Researcher: The target is the lysine biosynthesis protein LysW from Chloroflexota: MAKGYCPECDVTINLGKSPRKRQRVTCFKCGSQLEVVELSPIRLDWAYDDDPGVGIDDEFDREQSEY

The starting antibody Fv, numbered sequentially along each chain, is: VH: EVQLVESGAEVKKPGSSVKVSCKASGDTFSGYSISWVRQAPGQGLEWMGGIIPVFGTANYAQKFQGRVTITADESTSTAYMELSSLRSEDTAVYYCARDWLEFEGNQLGYGALDVWGQGTTVTVSS VL: QSALTQPASVSGSLGQSVTISCTGSSSKIGGYGLVSWYQQHPGKAPNLMIYDDDRSSGVSNRFSGSKSGNTASLTISGLQAEDEADYYCSSYTSSGILVFGGGTKLTVL

This is the structural model for those sequences.
Amino acid sequence: MAKGYCPECDVTINLGKSPRKRQRVTCFKCGSQLEVVELSPIRLDWAYDDDPGVGIDDEFDREQSEY
Amino acid sequence: EVQLVESGAEVKKPGSSVKVSCKASGDTFSGYSISWVRQAPGQGLEWMGGIIPVFGTANYAQKFQGRVTITADESTSTAYMELSSLRSEDTAVYYCARDWLEFEGNQLGYGALDVWGQGTTVTVSS
Amino acid sequence: QSALTQPASVSGSLGQSVTISCTGSSSKIGGYGLVSWYQQHPGKAPNLMIYDDDRSSGVSNRFSGSKSGNTASLTISGLQAEDEADYYCSSYTSSGILVFGGGTKLTVL
């Protein structure tokens, strides 16, 4: 399982089995908008608004579960 | 090493309520949800509900909706489950267990219950 | 609630292999398509063995998980006496509800 750390608050962020470079995630502890910038080792950095990112849900979505 | 330590055994009368606590030691709740799972004597595992403490968001199995309340206190790393209007059928061992959270792409999802409390026996008898 | 169906019991001899099945009520198994497996010895809390096809920390490589269609399988090779326990599969629904199978009692002969 791939893990990174929030650069703001150092909490562990689990990225599952298939992390991708430039993947966007939101830190669930401090709310920082982050991006995967390296894969080996995993490194997370702050994401900027001018990146061609996707819309990031800022809260957990219990309906994320699907087949 | 993370451990979940539950409050002690309870003997309750029908119609009353019980509140079981679950304290995490060695780590915090950050990055996890906490589930409550019960097991009646000789029976299987039954999920009651869970909470994501960072957001305070609880979800409940339909069977327990209206009778169960799950809460968490991040400052003490403690989760609680309160079951009201107790019946003899509620006699069971009540486990807390934590589930790690993980991203699938940019969406947050669940892992599995990787750490379990020791269980709290609740006996409901007249 | 969605059901996960397991056989009530299975048995195998020391050193043999057994497989425990877990079948969803539709072509889907949980919200992530992932099934987890737990072992429970009498009087003890359950213990996570398998998340999808990954073994939990400290779990013997005699335990493996797989899936095909709407059925997940736990395979235990080289059966030992301590493998005698109850085994549960689980999966989350699309609405975030966790579902357990009914459990399978494994007897080691």
């Amino acid at each position: 399982m791939a893990k990174g750390y929030c650069p703001e608050c150092d909490v562990t962020i689990n990225l599952g089995k298939s992390p991708r470079k430039r993947q966007r995630v939101t830190c669930f502890k401090c709310g920082s908008q982050l991006e995967v910038v390296e894969l080996s080792p995993i490194r997370l950095d702050w994401a900027y608004d001018d990146d061609p990112g996707v819309g990031i849900d800022d809260e957990f979505d219990r309906e994320q579960s699907e087949y | 090493e993370v451990q979940l330590v539950e409050s002690g055994a309870e003997v309750k009368k029908p119609g009353s309520s019980v509140k079981v606590s679950c304290k995490a030691s060695g780590d915090t709740f950050s990055g996890y949800s906490i589930s409550w799972v019960r097991q009646a004597p000789g029976q299987g595992l039954e999920w009651m509900g869970g909470i994501i403490p960072v957001f305070g968001t609880a979800n409940y199995a339909q069977k327990f909706q209206g009778r169960v309340t799950i809460t968490a206190d991040e400052s003490t790393s403690t989760a609680y489950m309160e079951l009201s209007s107790l019946r003899s059928e509620d006699t069971a061992v009540y486990y807390c267990a934590r589930d790690w959270l993980e991203f699938e792409g940019n969406q947050l999802g669940y892992g599995a219950l990787d750490v379990w409390g020791q269980g709290t026996t609740v006996t409901v008898s007249s | 609630q969605s059901a996960l169906t397991q056989p009530a019991s299975v048995s195998g001899s020391l050193g043999q292999s057994v497989t425990i099945s877990c079948t969803g009520s539709s072509s889907k198994i949980g919200g992530y398509g992932l099934v987890s497996w737990y072992q429970q010895h009498p009087g003890k809390a359950p213990n996570l063995m398998i998340y999808d096809d990954d073994r939990s920390s400290g779990v013997s490589n005699r335990f493996s998980g797989s899936k095909s269609g709407n059925t997940a399988s736990l395979t235990i090779s080289g059966l030992q006496a301590e493998d005698e326990a109850d085994y549960y599969c689980s999966s989350y629904t699309s609405s975030g509800i966790l579902v357990f199978g009914g459990g399978t009692k494994l007897t080691v002969l």

Modeller: All structures and outcomes here are computed predictions, plausible but not verified by measurement.

Researcher: The first step is light-chain K28→N, in CDR-L1. What does the lysine touch, and what follows?

Modeller: The starting design has no reliable placement on the target, so its contacts are unknown. Predicted affinity is about level, and removing the charge leaves the placement unresolved. The start remains the running best.

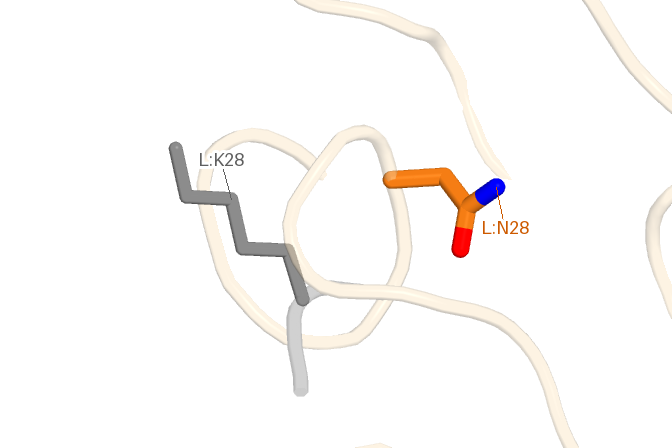
Light-chain K28→N, with the old binder laid onto the new pose, shows the old side chain in gray and the new in orange; target residues, blue in close-ups, are too distant to draw. Each close-up shows one of several predicted models, with close polar atoms joined by dashes; a bond that most other predictions lack is treated as absent in the text.

Researcher: What about heavy-chain W100→Y/light-chain G96→A, in CDR-H3 and CDR-L3?

Modeller: Neither original residue has known partners, and the pair brings a predicted loss. With the pose still uncertain, I cannot separate the effect of the smaller ring from that of the added methyl group.

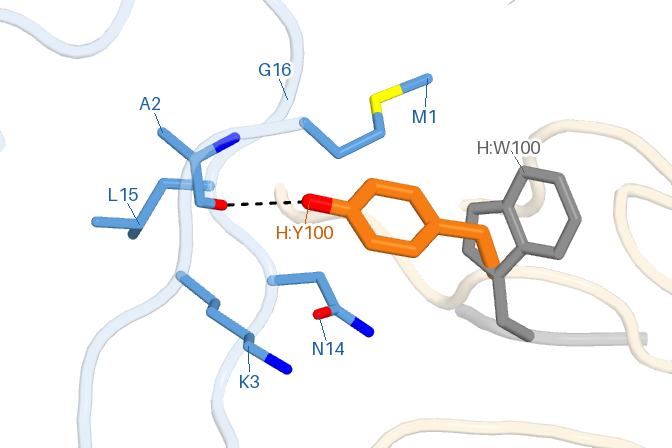
Heavy-chain W100→Y is shown with target M1, A2, K3, N14, L15 and G16.

Researcher: And light-chain S95→H, which puts an imidazole ring in CDR-L3?

Modeller: Predicted affinity hardly moves from that of the start. Neither serine nor histidine can be assigned contacts, and the mutation is dropped.

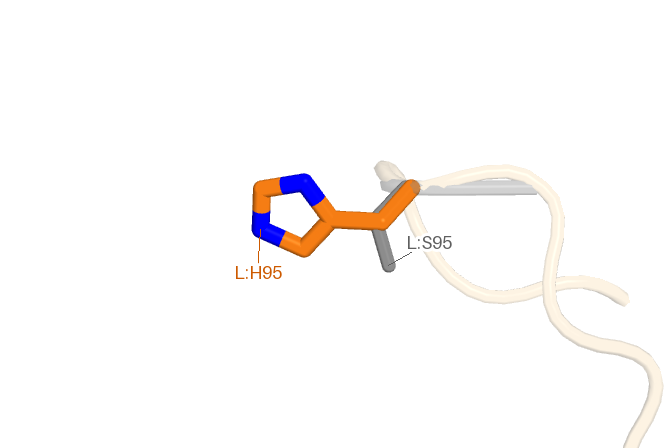
Light-chain S95→H is shown with the old binder laid onto the new pose and no target residue nearby.

Researcher: Heavy-chain L108→T swaps a CDR-H3 leucine for a shorter, polar residue. How does it fare?

Modeller: Predicted affinity falls. Lost hydrophobic surface could be the reason, though neither version has a dependable pose to support that.

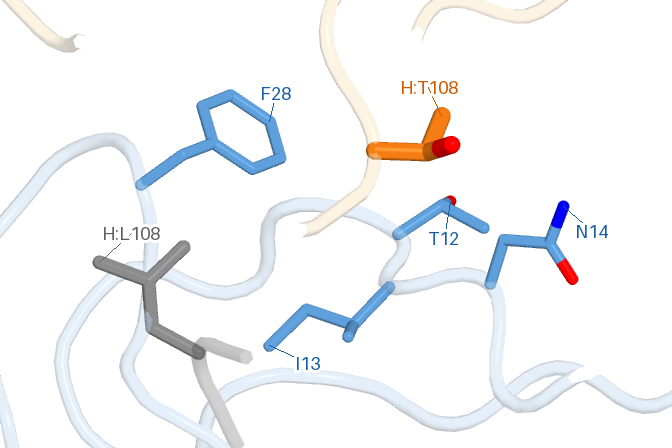
Heavy-chain L108→T appears with target T12, I13, N14 and F28, the old binder overlaid on the new pose.

Researcher: What happens with heavy-chain L108→S/light-chain G31→L, which also adds bulk to CDR-L1?

Modeller: That is a predicted loss against the start, with no trustworthy contacts before or after. It fits a preference for leucine at heavy-chain 108, but the light-chain mutation may contribute.

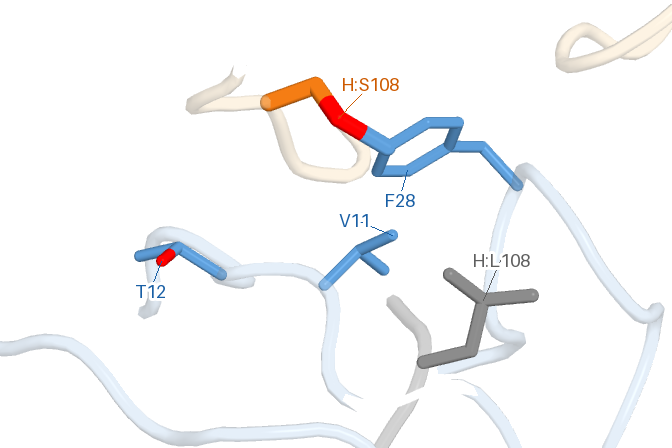
Heavy-chain L108→S appears with target V11, T12 and F28, the old binder overlaid on the new pose.

Researcher: Heavy-chain G31→K replaces a CDR-H1 glycine with a long, positive side chain. What does that do?

Modeller: It lowers predicted affinity, so glycine stays. The complex is unresolved with either residue, and contacts offer no explanation.

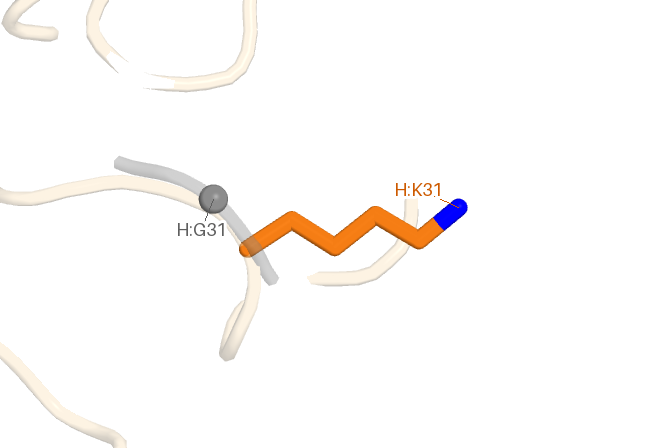
Heavy-chain G31→K is shown with the old binder laid onto the new pose and no target residue in range.

Researcher: And a positive charge in CDR-L1, through light-chain S26→R?

Modeller: The prediction is essentially unchanged. Neither side chain has identifiable target partners, and the start is still the running best.

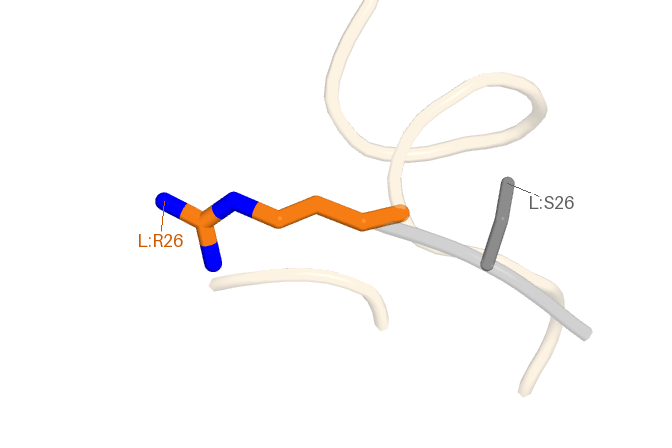
Light-chain S26→R is shown with the old binder laid onto the new pose and no target residue close enough to draw.

Researcher: Heavy-chain F103→Y adds a hydroxyl to a CDR-H3 ring. What is the result?

Modeller: The phenylalanine's contacts are unknown. This step gives a predicted gain and becomes the running best. The antibody now has a well-defined pose, with heavy-chain Y103 nestled against target I13, L15, V25 and F28. Its backbone hydrogen-bonds to the backbone of target N14, and it also forms hydrogen bonds to the backbone of target T26 and F28.

Phenylalanine could cover the same hydrophobic patch, so the hydroxyl probably makes the difference, fixing the ring in place through the target's polar backbone groups.

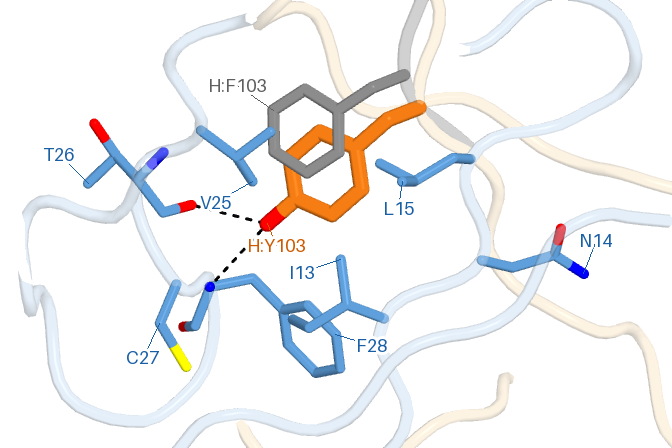
Heavy-chain F103→Y is shown among target I13, N14, L15, V25, T26, C27 and F28.

Researcher: On that background, what does heavy-chain V54→I/light-chain L34→Y do?

Modeller: Heavy-chain V54, in CDR-H2, rests against target F28 and K29, while light-chain L34, in CDR-L1, makes no consistent contact. Predicted affinity rises, and both mutations are carried forward. The isoleucine keeps the valine's partners, and the tyrosine reaches target K17. Fuller hydrophobic packing or a ring against the lysine's long side chain could each help, but neither is tested alone.

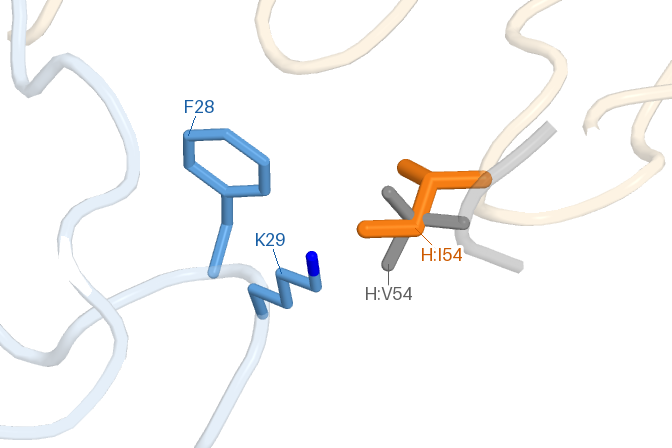
Heavy-chain V54→I is shown beside target F28 and K29.

Researcher: Next is heavy-chain L108→V, which keeps the position hydrophobic. How does it compare?

Modeller: In the running best, the leucine lies against target F28. The predicted loss is large, so leucine is retained. The valine variant no longer settles into a reliable pose. Taken with the threonine and serine variants, this suggests that hydrophobicity alone is insufficient, and that leucine's length and shape are needed to reach the target's ring.

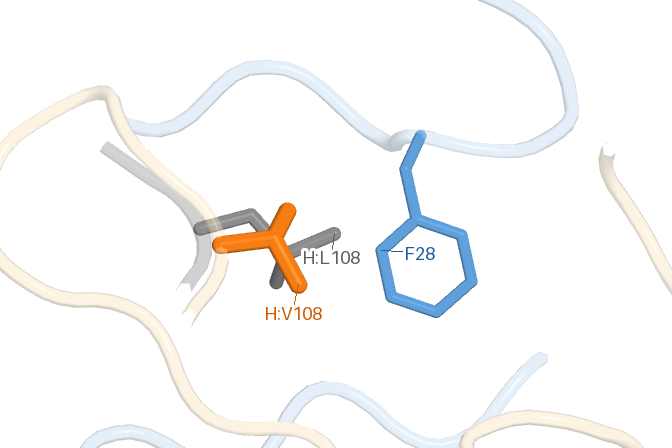
Heavy-chain L108→V is shown next to target F28.

Researcher: What about heavy-chain G105→T, in the same loop?

Modeller: The glycine's backbone hydrogen-bonds to target Q23. Predicted affinity falls steeply, and the variant, which cannot be placed with confidence, is set aside. Glycine allows backbone angles and close approaches that a branched residue resists, and the loop may depend on either.

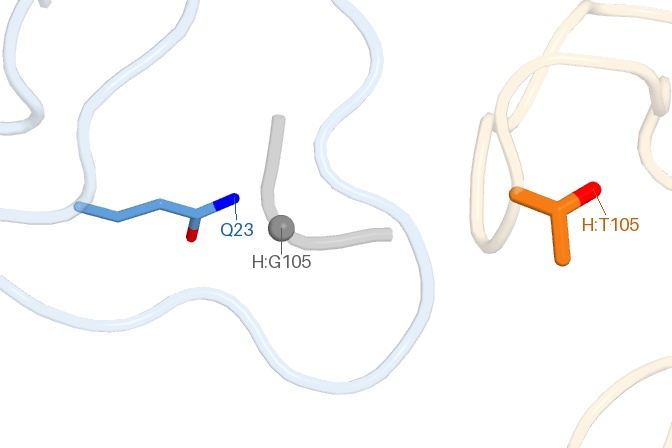
Heavy-chain G105→T appears with target Q23, the variant laid onto the earlier design's pose.

Researcher: Light-chain D53→K reverses a charge in CDR-L2. What is the aspartate doing there?

Modeller: It forms a salt bridge with target K17. The reversal causes a large predicted loss and is not kept. No clear pose remains, probably because an attraction has become a repulsion between two lysines.

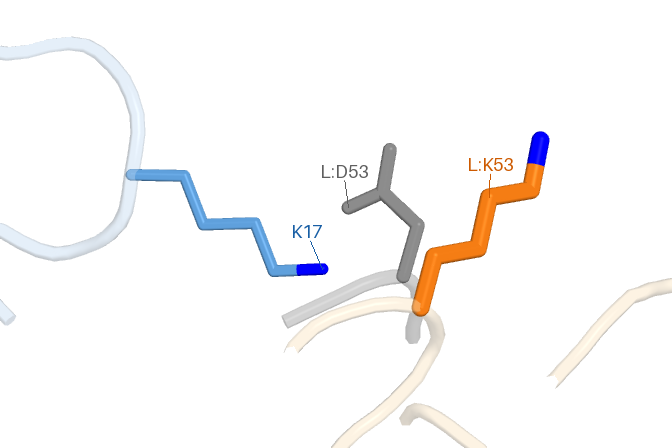
Light-chain D53→K is shown with target K17.

Researcher: And heavy-chain S30→D, which puts a negative charge in CDR-H1?

Modeller: The serine only grazes target V11, F28 and K29. A predicted gain makes this variant the running best. The aspartate sits against target V11 and K29 and forms a salt bridge with that lysine. The likely benefit is that a marginal contact becomes a pairing of opposite charges.

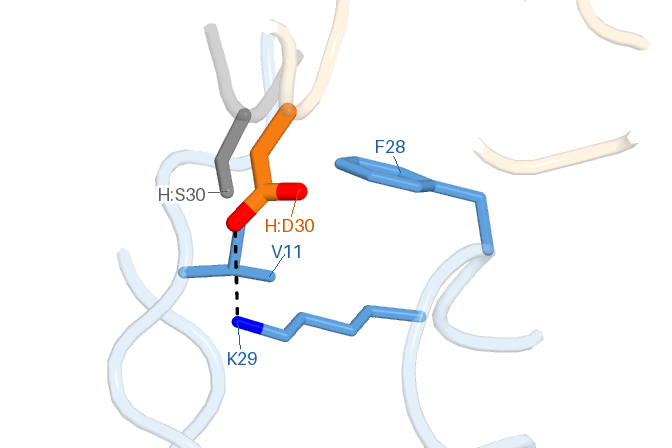
Heavy-chain S30→D is shown with target V11, F28 and K29.

Researcher: How does heavy-chain G105→R/light-chain Y51→F compare with that design?

Modeller: Heavy-chain G105 has its backbone hydrogen bond to target Q23, and light-chain Y51, a framework residue, leans on target K17. Predicted affinity falls sharply, and neither mutation is kept. The pose becomes too uncertain to assign contacts. The earlier threonine result makes the loss of glycine a plausible cause, although removing the tyrosine's hydroxyl may also matter.

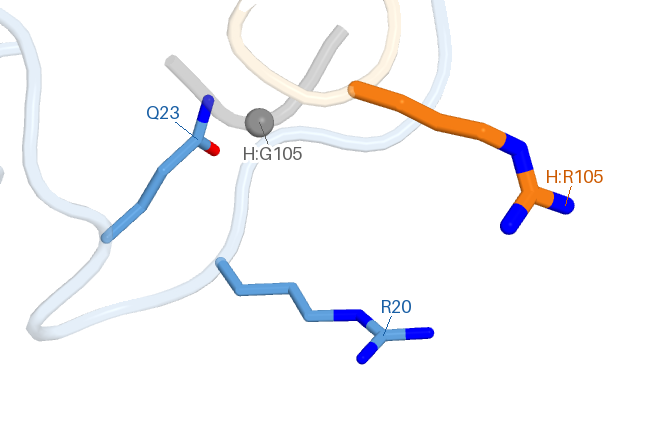
Heavy-chain G105→R is shown with target R20 and Q23.

Researcher: What about heavy-chain E102→Y/Y103→N, which moves the tyrosine one place along CDR-H3?

Modeller: Heavy-chain E102 touches target N14 and G16, while heavy-chain Y103 covers the hydrophobic patch and hydrogen-bonds to the target's backbone. The result is a large predicted loss, with no dependable pose. Asparagine can form hydrogen bonds but lacks the ring's packing surface, and a tyrosine next door apparently cannot substitute. Replacing the glutamate may share the blame.

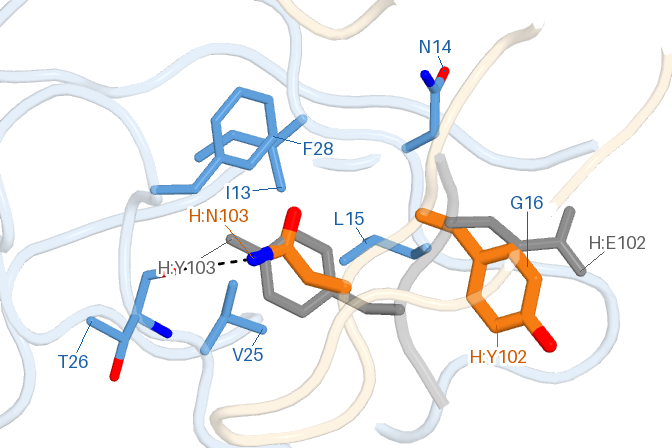
Heavy-chain E102→Y/Y103→N is shown with target I13, N14, L15, G16, V25, T26 and F28.

Researcher: Which design ranks highest overall?

Modeller: The one carrying heavy-chain S30→D/V54→I/F103→Y and light-chain L34→Y. It shows a large predicted gain over the start, and its interface is modelled with confidence.

Its sequence is: VH: EVQLVESGAEVKKPGSSVKVSCKASGDTFDGYSISWVRQAPGQGLEWMGGIIPIFGTANYAQKFQGRVTITADESTSTAYMELSSLRSEDTAVYYCARDWLEYEGNQLGYGALDVWGQGTTVTVSS VL: QSALTQPASVSGSLGQSVTISCTGSSSKIGGYGYVSWYQQHPGKAPNLMIYDDDRSSGVSNRFSGSKSGNTASLTISGLQAEDEADYYCSSYTSSGILVFGGGTKLTVL

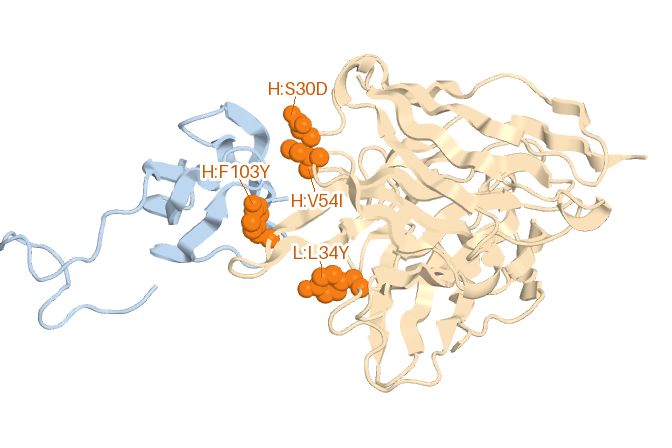
The whole final complex is shown with the target in pale blue, the binder in pale orange and the side chains that differ from the start as orange spheres.

Researcher: So what does this target want from a binder?

Modeller: The predictions favor a CDR-H3 that combines hydrophobic packing with hydrogen bonds along the target's strands. Tyrosine at heavy-chain 103 does both, supported by leucine at heavy-chain 108 against target F28 and glycine at heavy-chain 105 beside target Q23. Heavy-chain N106 touches target R24 and V25 and hydrogen-bonds to target T26, heavy-chain W100 meets target M1, and heavy-chain E102 meets target N14 and G16, though no step isolates these three.

They also favor acidic partners for two target lysines. Target K29 pairs with heavy-chain D30, with hydrophobic heavy-chain I54 alongside. Target K17 forms salt bridges with light-chain D52, D53 and D54 and lies against light-chain Y34 and Y51.

They argue against shortening heavy-chain L108, putting a bulky residue at heavy-chain 105, removing the hydroxyl or ring of heavy-chain Y103, or facing target K17 with a positive charge.